# Substitutions in a nanobody against a GntR-family regulatory protein

The target was a GntR-family regulatory protein from Micromonospora.

Target sequence, possibly a single domain: MPRVSDRQRIAQDIRDKISSGEYAPGDKLPSLREMIAQYGVSAEPVRSALLILQAEGLIEGHQGKGTYVTPRPEHR

Starting nanobody, numbered sequentially along the chain: QVQLQESGGGLVQPGGSLRLSCAASGFTFSDYLMSWVRQAPGEGREWVSVISPNGGETYYVDSVKGRFTIARDNVKNTLYLLMDSLKSDDTAVYYCAKSYRKGGERTKIYWGQGTQVTVSS

A model of the two together, with the target as the first chain:
Amino acid sequence: MPRVSDRQRIAQDIRDKISSGEYAPGDKLPSLREMIAQYGVSAEPVRSALLILQAEGLIEGHQGKGTYVTPRPEHR
Amino acid sequence: QVQLQESGGGLVQPGGSLRLSCAASGFTFSDYLMSWVRQAPGEGREWVSVISPNGGETYYVDSVKGRFTIARDNVKNTLYLLMDSLKSDDTAVYYCAKSYRKGGERTKIYWGQGTQVTVSS
């Protein structure tokens, strides 16, 4: 059965929204609580998805202020 | 300035285990997300695992979850990948990667030279 994990599904959904411009450079992403509700999952898959997106350079965390799409997208 | 040196790769039979290490220097290791990324011949890079600066959060690609364990030692400035139940599909060069941490700078990923893992049936 070809099942994508929640963390990969969430990560891919956010990547797609960044690529389409639904999430633009500098935009604030929904909070952890909002994403839990939006995706119907527990906190851990959301945290894991955000971690890989941060590692890829697509988003960045601002302590106490939330998570944002990288304001100056990496050229390659 | 930034140096990442991977080691611990080798030839192993399916079902075997390996422990990869990455010695880091030239930056404040404990401030950064660290990753293992692999590349098989003729394929793109695949993000295998990520670990947060304090080690409290991790990510694994679905194909390795439950078999691989990422760890870091912020005193020794060393990143690890413990690989169990290895499969032929795990054959690749494994790179240690330093990801951007915060504040002002563009996200830039620094790579080591890689260490070859070959799982031969």
């Amino acid at each position: 059965m070809p099942r994508v994990s929640d963390r990969q599904r969430i990560a891919q959904d956010i990547r797609d929204k960044i690529s389409s411009g639904e999430y633009a450079p500098g935009d604030k992403l929904p909070s952890l609580r909002e994403m839990i509700a939006q995706y119907g999952v527990s906190a851990e898959p959301v945290r894991s998805a955000l971690l890989i997106l941060q590692a890829e350079g697509l988003i960045e965390g601002h302590q106490g202020k939330g998570t944002y799409v990288t304001p100056r997208p990496e050229h390659r | 300035q930034v140096q990442l040196q991977e080691s611990g790769g080798g030839l192993v039979q399916p079902g075997g285990s390996l422990r990869l290490s990455c010695a880091a220097s030239g930056f404040t290791f404990s401030d950064y997300l660290m990753s293992w990324v692999r590349q098989a011949p003729g394929e793109g890079r695949e993000w295998v695992s990520v670990i947060s600066p304090n080690g409290g959060e991790t990510y694994y690609v679905d194909s390795v979850k439950g078999r691989f364990t990422i760890a870091r030692d912020n005193v020794k400035n060393t990143l690890y990948l413990l690989m169990d139940s290895l499969k032929s599909d795990d054959t690749a060069v494994y790179y240690c990667a330093k990801s951007y941490r915060k504040g002002g700078e563009r996200t830039k990923i620094y790579w080591g030279q890689g260490t070859q893992v070959t799982v031969s049936s």

All structures and binding effects described here were computed, and none should be taken as an experimental result.

## Mutant 1: Ser99Thr

Ser99, in the nanobody's CDR3, lay against the helical target residue Ala55 and hydrogen-bonded to its backbone. With Ser99Thr the modelled interface improved, and the substitution was carried forward.

Threonine preserved both interactions. Elsewhere, binder Arg101 came to rest against target Glu60, while binder Leu33 lost contact with target Leu51. The added methyl group may have filled a little space or steadied the hydrogen-bonding hydroxyl.

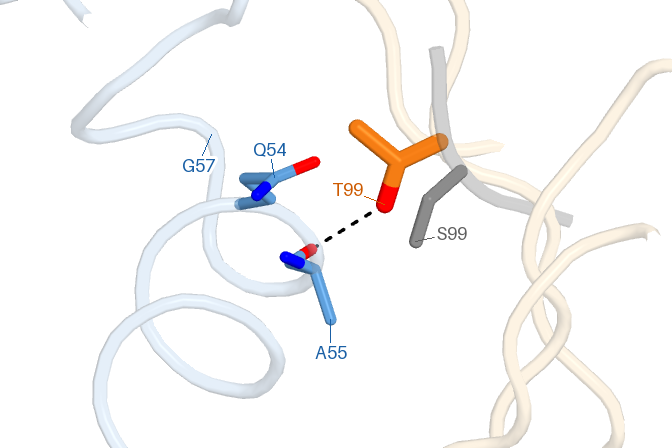
Ser99Thr, with the old side chain in gray, the new one in orange and target Gln54, Ala55 and Gly57 in blue. These views use one predicted model apiece and draw its polar contacts as dashes; the text follows the consensus of the predictions, so the two can differ.

## Mutant 2: Ser35Thr and Glu57Lys

Ser35Thr enlarged a CDR1 residue that grazed target Ala55, and Glu57Lys reversed the charge of a CDR2 residue lying against target Arg47. The mutant scored far below the best design so far and was discarded.

No reliable binding geometry emerged. Lysine could have been repelled by Arg47, or threonine crowded near Ala55, but this pair did not separate the effects.

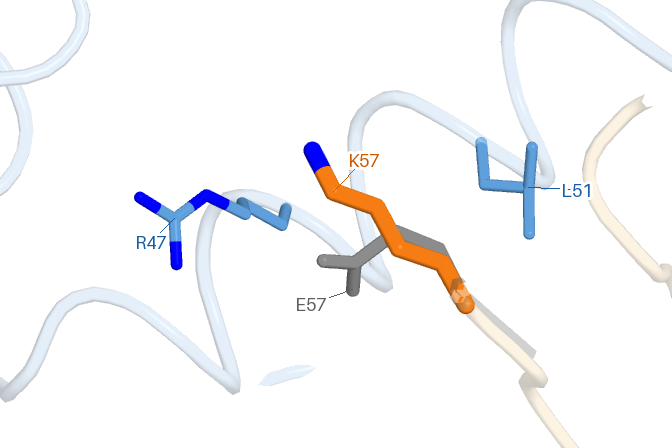
Glu57Lys beside target Arg47 and Leu51, with the mutant overlaid on the earlier design's pose.

## Mutant 3: Glu57Trp

Glu57Trp put a large aromatic side chain in place of the binder glutamate that met target Arg47. The modelled interface deteriorated sharply, so glutamate stayed.

The nanobody could no longer be placed with confidence. Tryptophan can stack against arginine, but here its bulk, or the loss of a negative charge near Arg47, probably outweighed any such benefit.

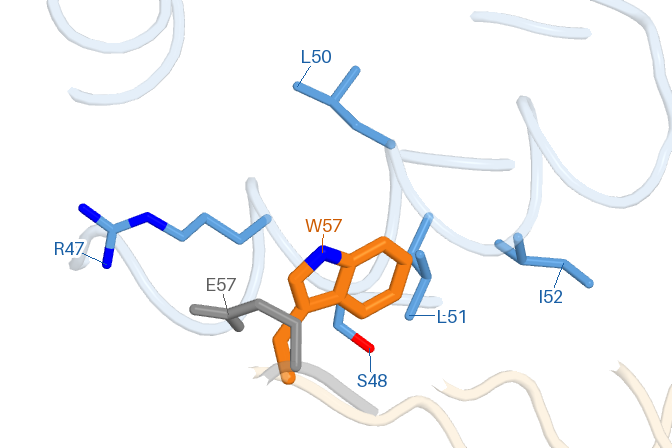
Glu57Trp overlaid on the earlier design's pose, near target Arg47, Ser48, Leu51 and Ile52.

## Mutant 4: Leu33Phe and Val50Ile

Leu33Phe and Val50Ile enlarged two hydrophobic binder residues. Leu33 in CDR1 had touched target Gln54 and Ala55, and Val50 in CDR2 had nestled against target Leu51, Ile52 and Ala55. Together they scored far below the best design so far, and neither was kept.

The predicted complex was too uncertain to assign contacts. Both positions faced the same helix, which may have left no room for extra volume at one or both.

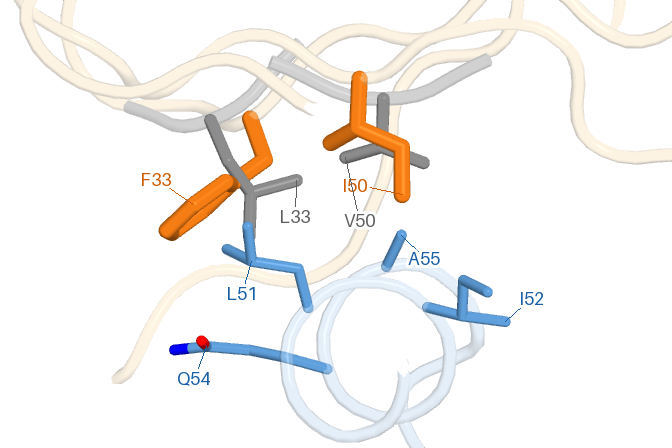
Leu33Phe and Val50Ile with target Leu51, Ile52, Gln54 and Ala55.

## Mutant 5: Leu33Ser

Leu33Ser exchanged the binder leucine beside target Gln54 and Ala55 for a small polar residue. A large deterioration of the modelled interface followed, and leucine was retained.

No dependable pose was found. Serine presumably could not cover the nonpolar part of the helix surface that leucine had shielded from water.

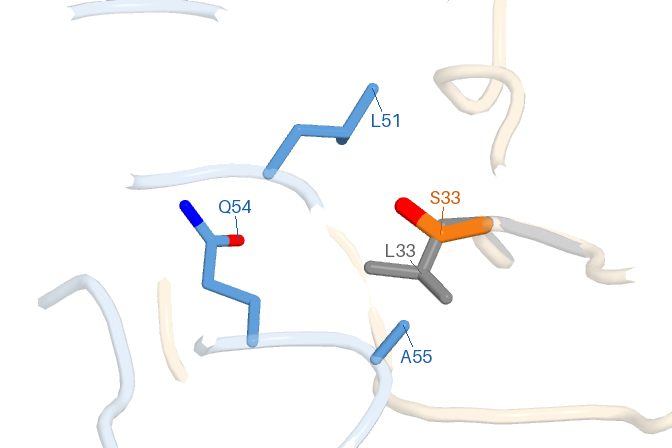
Leu33Ser superimposed on the earlier design's pose, beside target Leu51, Gln54 and Ala55.

## Mutant 6: Thr99Tyr

Binder Thr99 touched target Ala55 and hydrogen-bonded to its backbone; Thr99Tyr moved the hydroxyl to the far end of an aromatic ring. This mutant fell far below the best design so far and was dropped.

Its placement on the target was uncertain. Serine and threonine both hold a hydroxyl close to the main chain, whereas tyrosine was probably too long to form the same bond without displacing the loop.

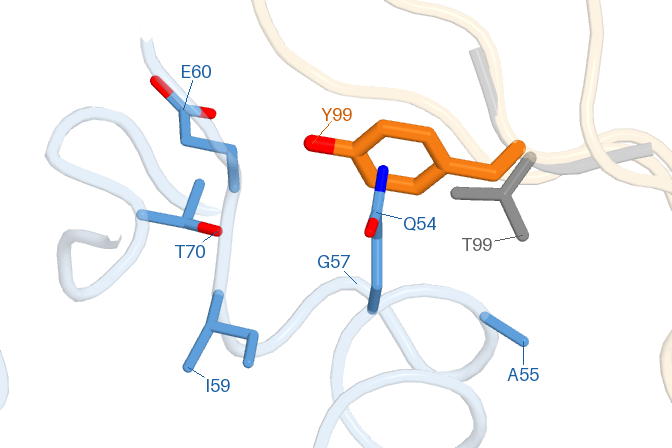
Thr99Tyr among target residues including Gln54, Ala55, Gly57 and Glu60.

## Mutant 7: Tyr100Gly

Tyr100Gly removed a CDR3 side chain that had no persistent contact with the target. The mutant scored above the best design so far and took its place.

Glycine made no lasting contact either. The hydrogen bond from the backbone of binder Asp62 to target Gln8 disappeared, as did the packing of binder Arg101 against target Glu60. These losses did not explain the gain, although glycine may have let the loop adopt a less strained shape.

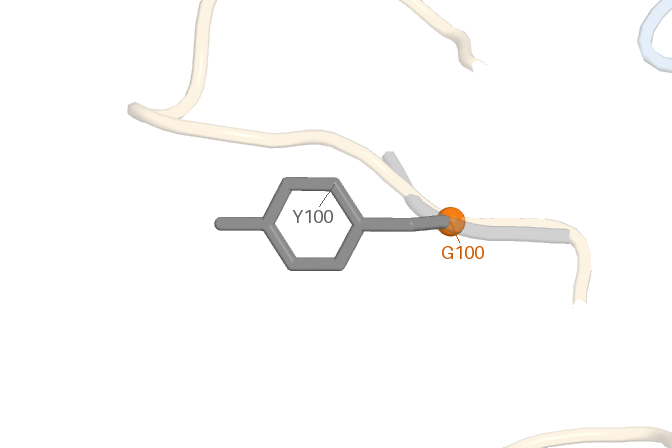
Tyr100Gly, with no target residue near enough to be drawn.

## Mutant 8: Arg101Gly

Arg101 in CDR3 formed a salt bridge with Glu60 on a target strand, and Arg101Gly removed its side chain. The modelled interface was essentially unchanged in quality, and the substitution was not adopted.

Gly101 did not engage the target. The bridge may have contributed little, as is common for solvent-exposed ion pairs, or added flexibility may have offset its loss.

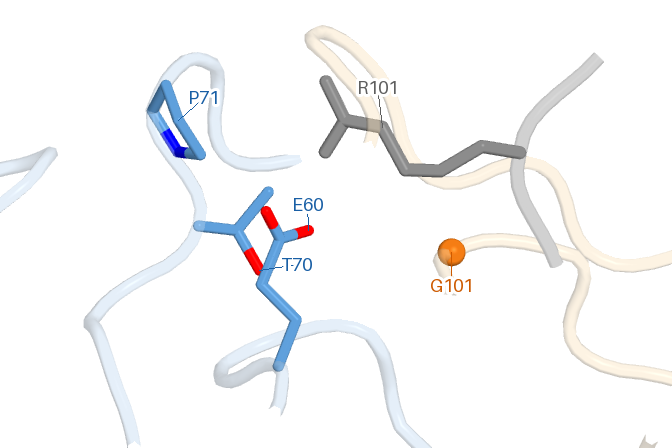
Arg101Gly with target Glu60, Thr70 and Pro71.

## Mutant 9: Ser35Leu and Glu57Leu

Ser35Leu and Glu57Leu made two polar binder positions hydrophobic, the first at the edge of target Ala55 and the second against target Arg47. The modelled interface deteriorated greatly, and both substitutions were set aside.

No trustworthy contacts could be assigned. Like lysine and tryptophan, leucine removed the negative charge at position 57, but crowding at position 35 was an equally plausible cause.

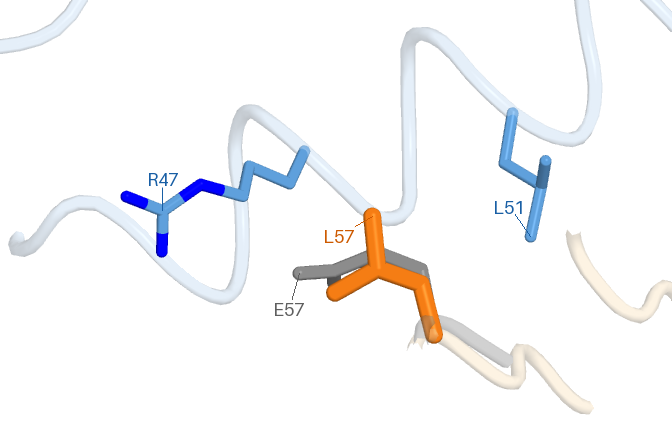
Glu57Leu near target Arg47 and Leu51, with the mutant placed on the earlier design's pose.

## Mutant 10: Arg101Lys

Arg101Lys conserved the positive charge of the binder residue that paired with target Glu60. It scored far below the best design so far, so arginine remained.

Lysine made no steady contact with the target, and binder Leu33 again touched target Leu51. The missing salt bridge could hardly account for the drop, because glycine had lost it without penalty. The contacts left this result unexplained.

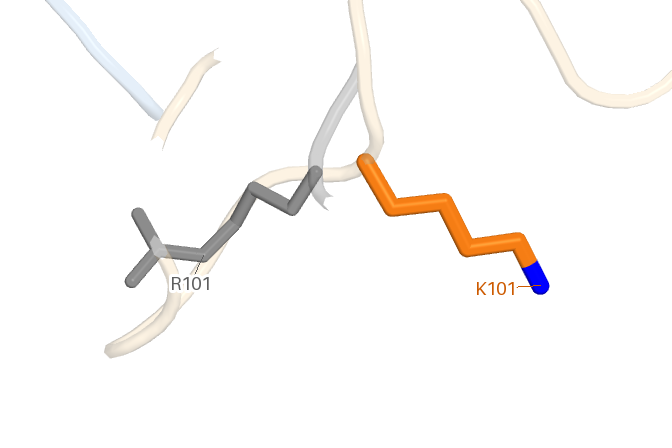
Arg101Lys, with the earlier binder overlaid on the new pose and no target residue close enough to show.

## Mutant 11: Gly104Asp and Thr107Gly

Gly104Asp and Thr107Gly both altered CDR3. Gly104 had no stable target contact, while Thr107 only brushed target Gly57, Glu60, Thr70, Arg72 and Glu74. The modelled interface improved, and both substitutions were carried forward.

Asp104 found no steady partner, and Gly107 lightly touched target Gly57, Thr70 and Glu74. Binder Arg106, however, now lay against target Glu60 and took over the salt bridge from Arg101, and it no longer sat near the positive charge of target Arg72. The backbone of binder Asp62 also regained its hydrogen bond to target Gln8. A better position for Arg106 probably helped, though neither substitution could be credited alone.

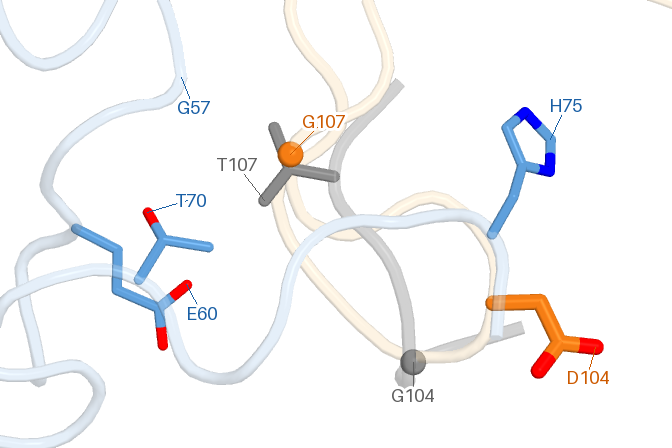
Gly104Asp and Thr107Gly with target Gly57, Glu60, Thr70 and His75.

## Mutant 12: Lys108Tyr

Lys108Tyr replaced a CDR3 lysine that leaned on Glu74 in a target loop. The mutant scored about level with the best design so far and was not taken further.

Tyrosine had no persistent target contact, suggesting that the interaction with Glu74 had added little.

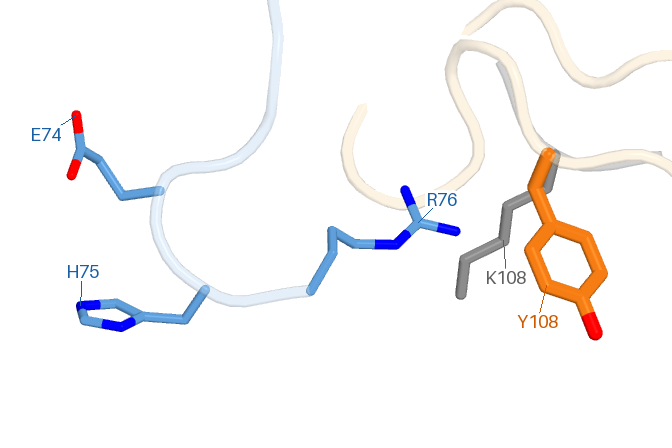
Lys108Tyr near target Glu74, His75 and Arg76.

## Mutant 13: Tyr59Ile and Arg106Gly

Tyr59Ile removed a CDR2 ring that rested on target Arg7 and Ile52. Arg106Gly removed the CDR3 side chain that paired with target Glu60 and lay along Thr70 and Pro71. The modelled interface deteriorated severely, and the pair was rejected.

The prediction gave no reliable arrangement of the two proteins. Loss of the aromatic packing, the arginine's contacts or both could have been responsible.

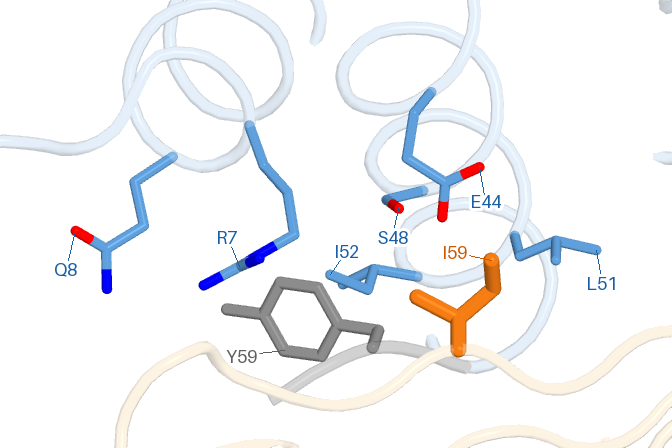
Tyr59Ile among target residues including Arg7, Gln8, Ser48 and Ile52.

## Mutant 14: Leu33Phe

Leu33Phe was now made alone, at the binder position touching target Gln54 and Ala55. It scored far below the best design so far and was not kept.

The pose was again uncertain. Phenylalanine was thus damaging without Val50Ile, whose own effect remained unknown. Since serine had also fared badly, the site seemed to need a nonpolar side chain of about leucine's size and shape.

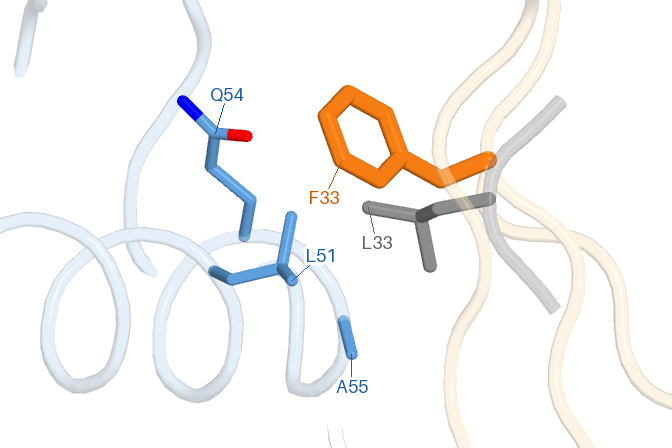
Leu33Phe beside target Leu51, Gln54 and Ala55.

## Mutant 15: Ser35Thr

Ser35Thr, by itself, added a methyl group to the binder serine that skimmed target Ala55. The modelled interface deteriorated steeply, and serine was retained.

No confident complex was predicted, and so light a contact did not readily explain the effect. Position 35 may have been tightly enclosed by neighbouring binder residues, which would fit the poor results of every mutant that enlarged it.

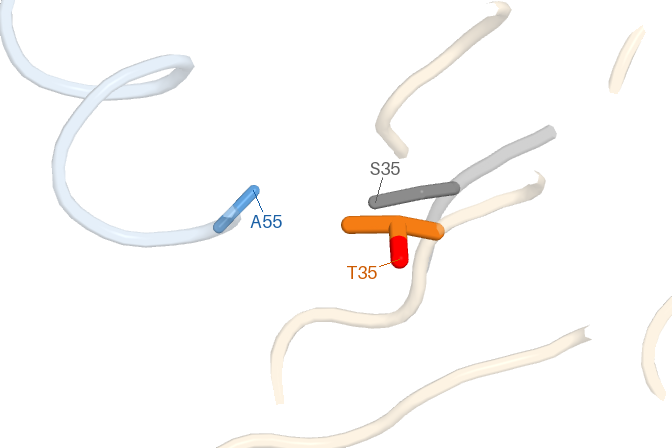
Ser35Thr next to target Ala55.

## Mutant 16: Tyr59Leu and Ile109Trp

Tyr59Leu replaced the binder ring lying on target Arg7 and Ile52, and Ile109Trp enlarged a CDR3 residue in contact with target Glu56. This combination scored far below the best design so far and was discarded.

New contacts could not be reliably identified. Both aliphatic replacements of Tyr59 had accompanied large losses, suggesting that its flat ring mattered, but neither was tested alone. Here the bulky tryptophan could also have been the cause.

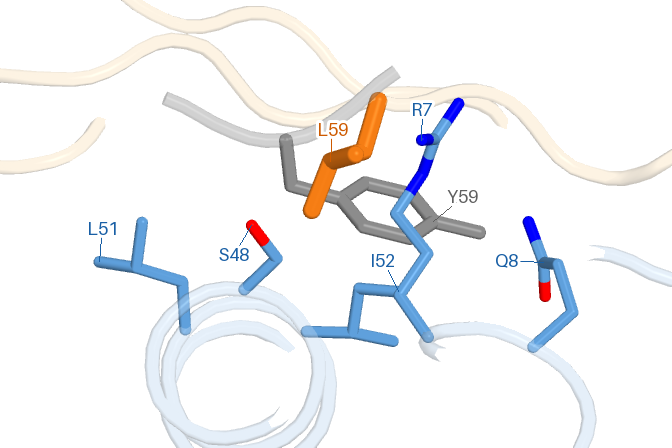
Tyr59Leu with target Arg7, Gln8, Ser48, Leu51 and Ile52.

## What the predictions favor

The best design overall was mutant 11, which carried Ser99Thr, Tyr100Gly, Gly104Asp and Thr107Gly. It scored far above the starting nanobody, and its interface was predicted with confidence.

Final sequence: QVQLQESGGGLVQPGGSLRLSCAASGFTFSDYLMSWVRQAPGEGREWVSVISPNGGETYYVDSVKGRFTIARDNVKNTLYLLMDSLKSDDTAVYYCAKTGRKGDERGKIYWGQGTQVTVSS

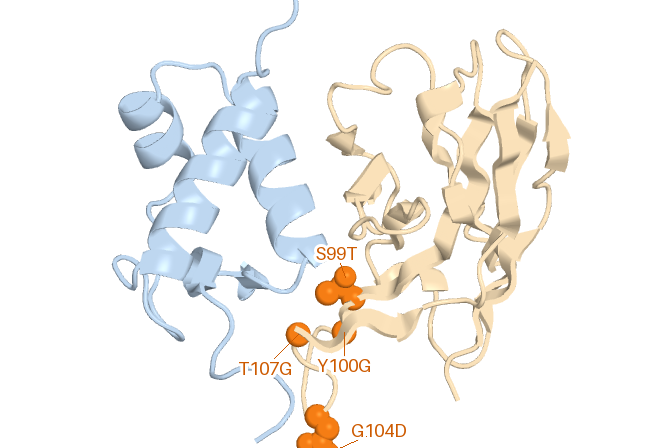
The final complex, with the target in pale blue, the binder in pale orange and the side chains that differ from the start as orange spheres.

The predictions favor a close fit over the target helix bearing Leu51, Ile52, Gln54, Ala55 and Glu56. Binder Leu33, Trp47, Val50, Tyr59 and Ile109 supplied the aliphatic and aromatic surface. A short hydroxyl side chain at position 99, preferably threonine, bonded to the backbone of target Ala55.

Polar contacts flanked this patch. The backbones of binder Thr58 and Tyr60 bonded to target Ser48 and Arg7, respectively, and binder Asp62 engaged target Ser5, Arg7 and Gln8, although these binder positions were never varied. Glutamate remained the preferred residue at binder position 57, beside target Arg47, despite the nearby negative charge of target Glu44. In CDR3, the predictions favor Gly100 and the Asp104 and Gly107 pair, with Arg106 reaching target Glu60.

They disfavor enlarging binder Ser35, replacing Leu33 with serine or phenylalanine, placing large aromatics at positions 57 or 99, and putting lysine at 101. Less certainly, they also favor keeping the ring of Tyr59 and the side chain of Arg106.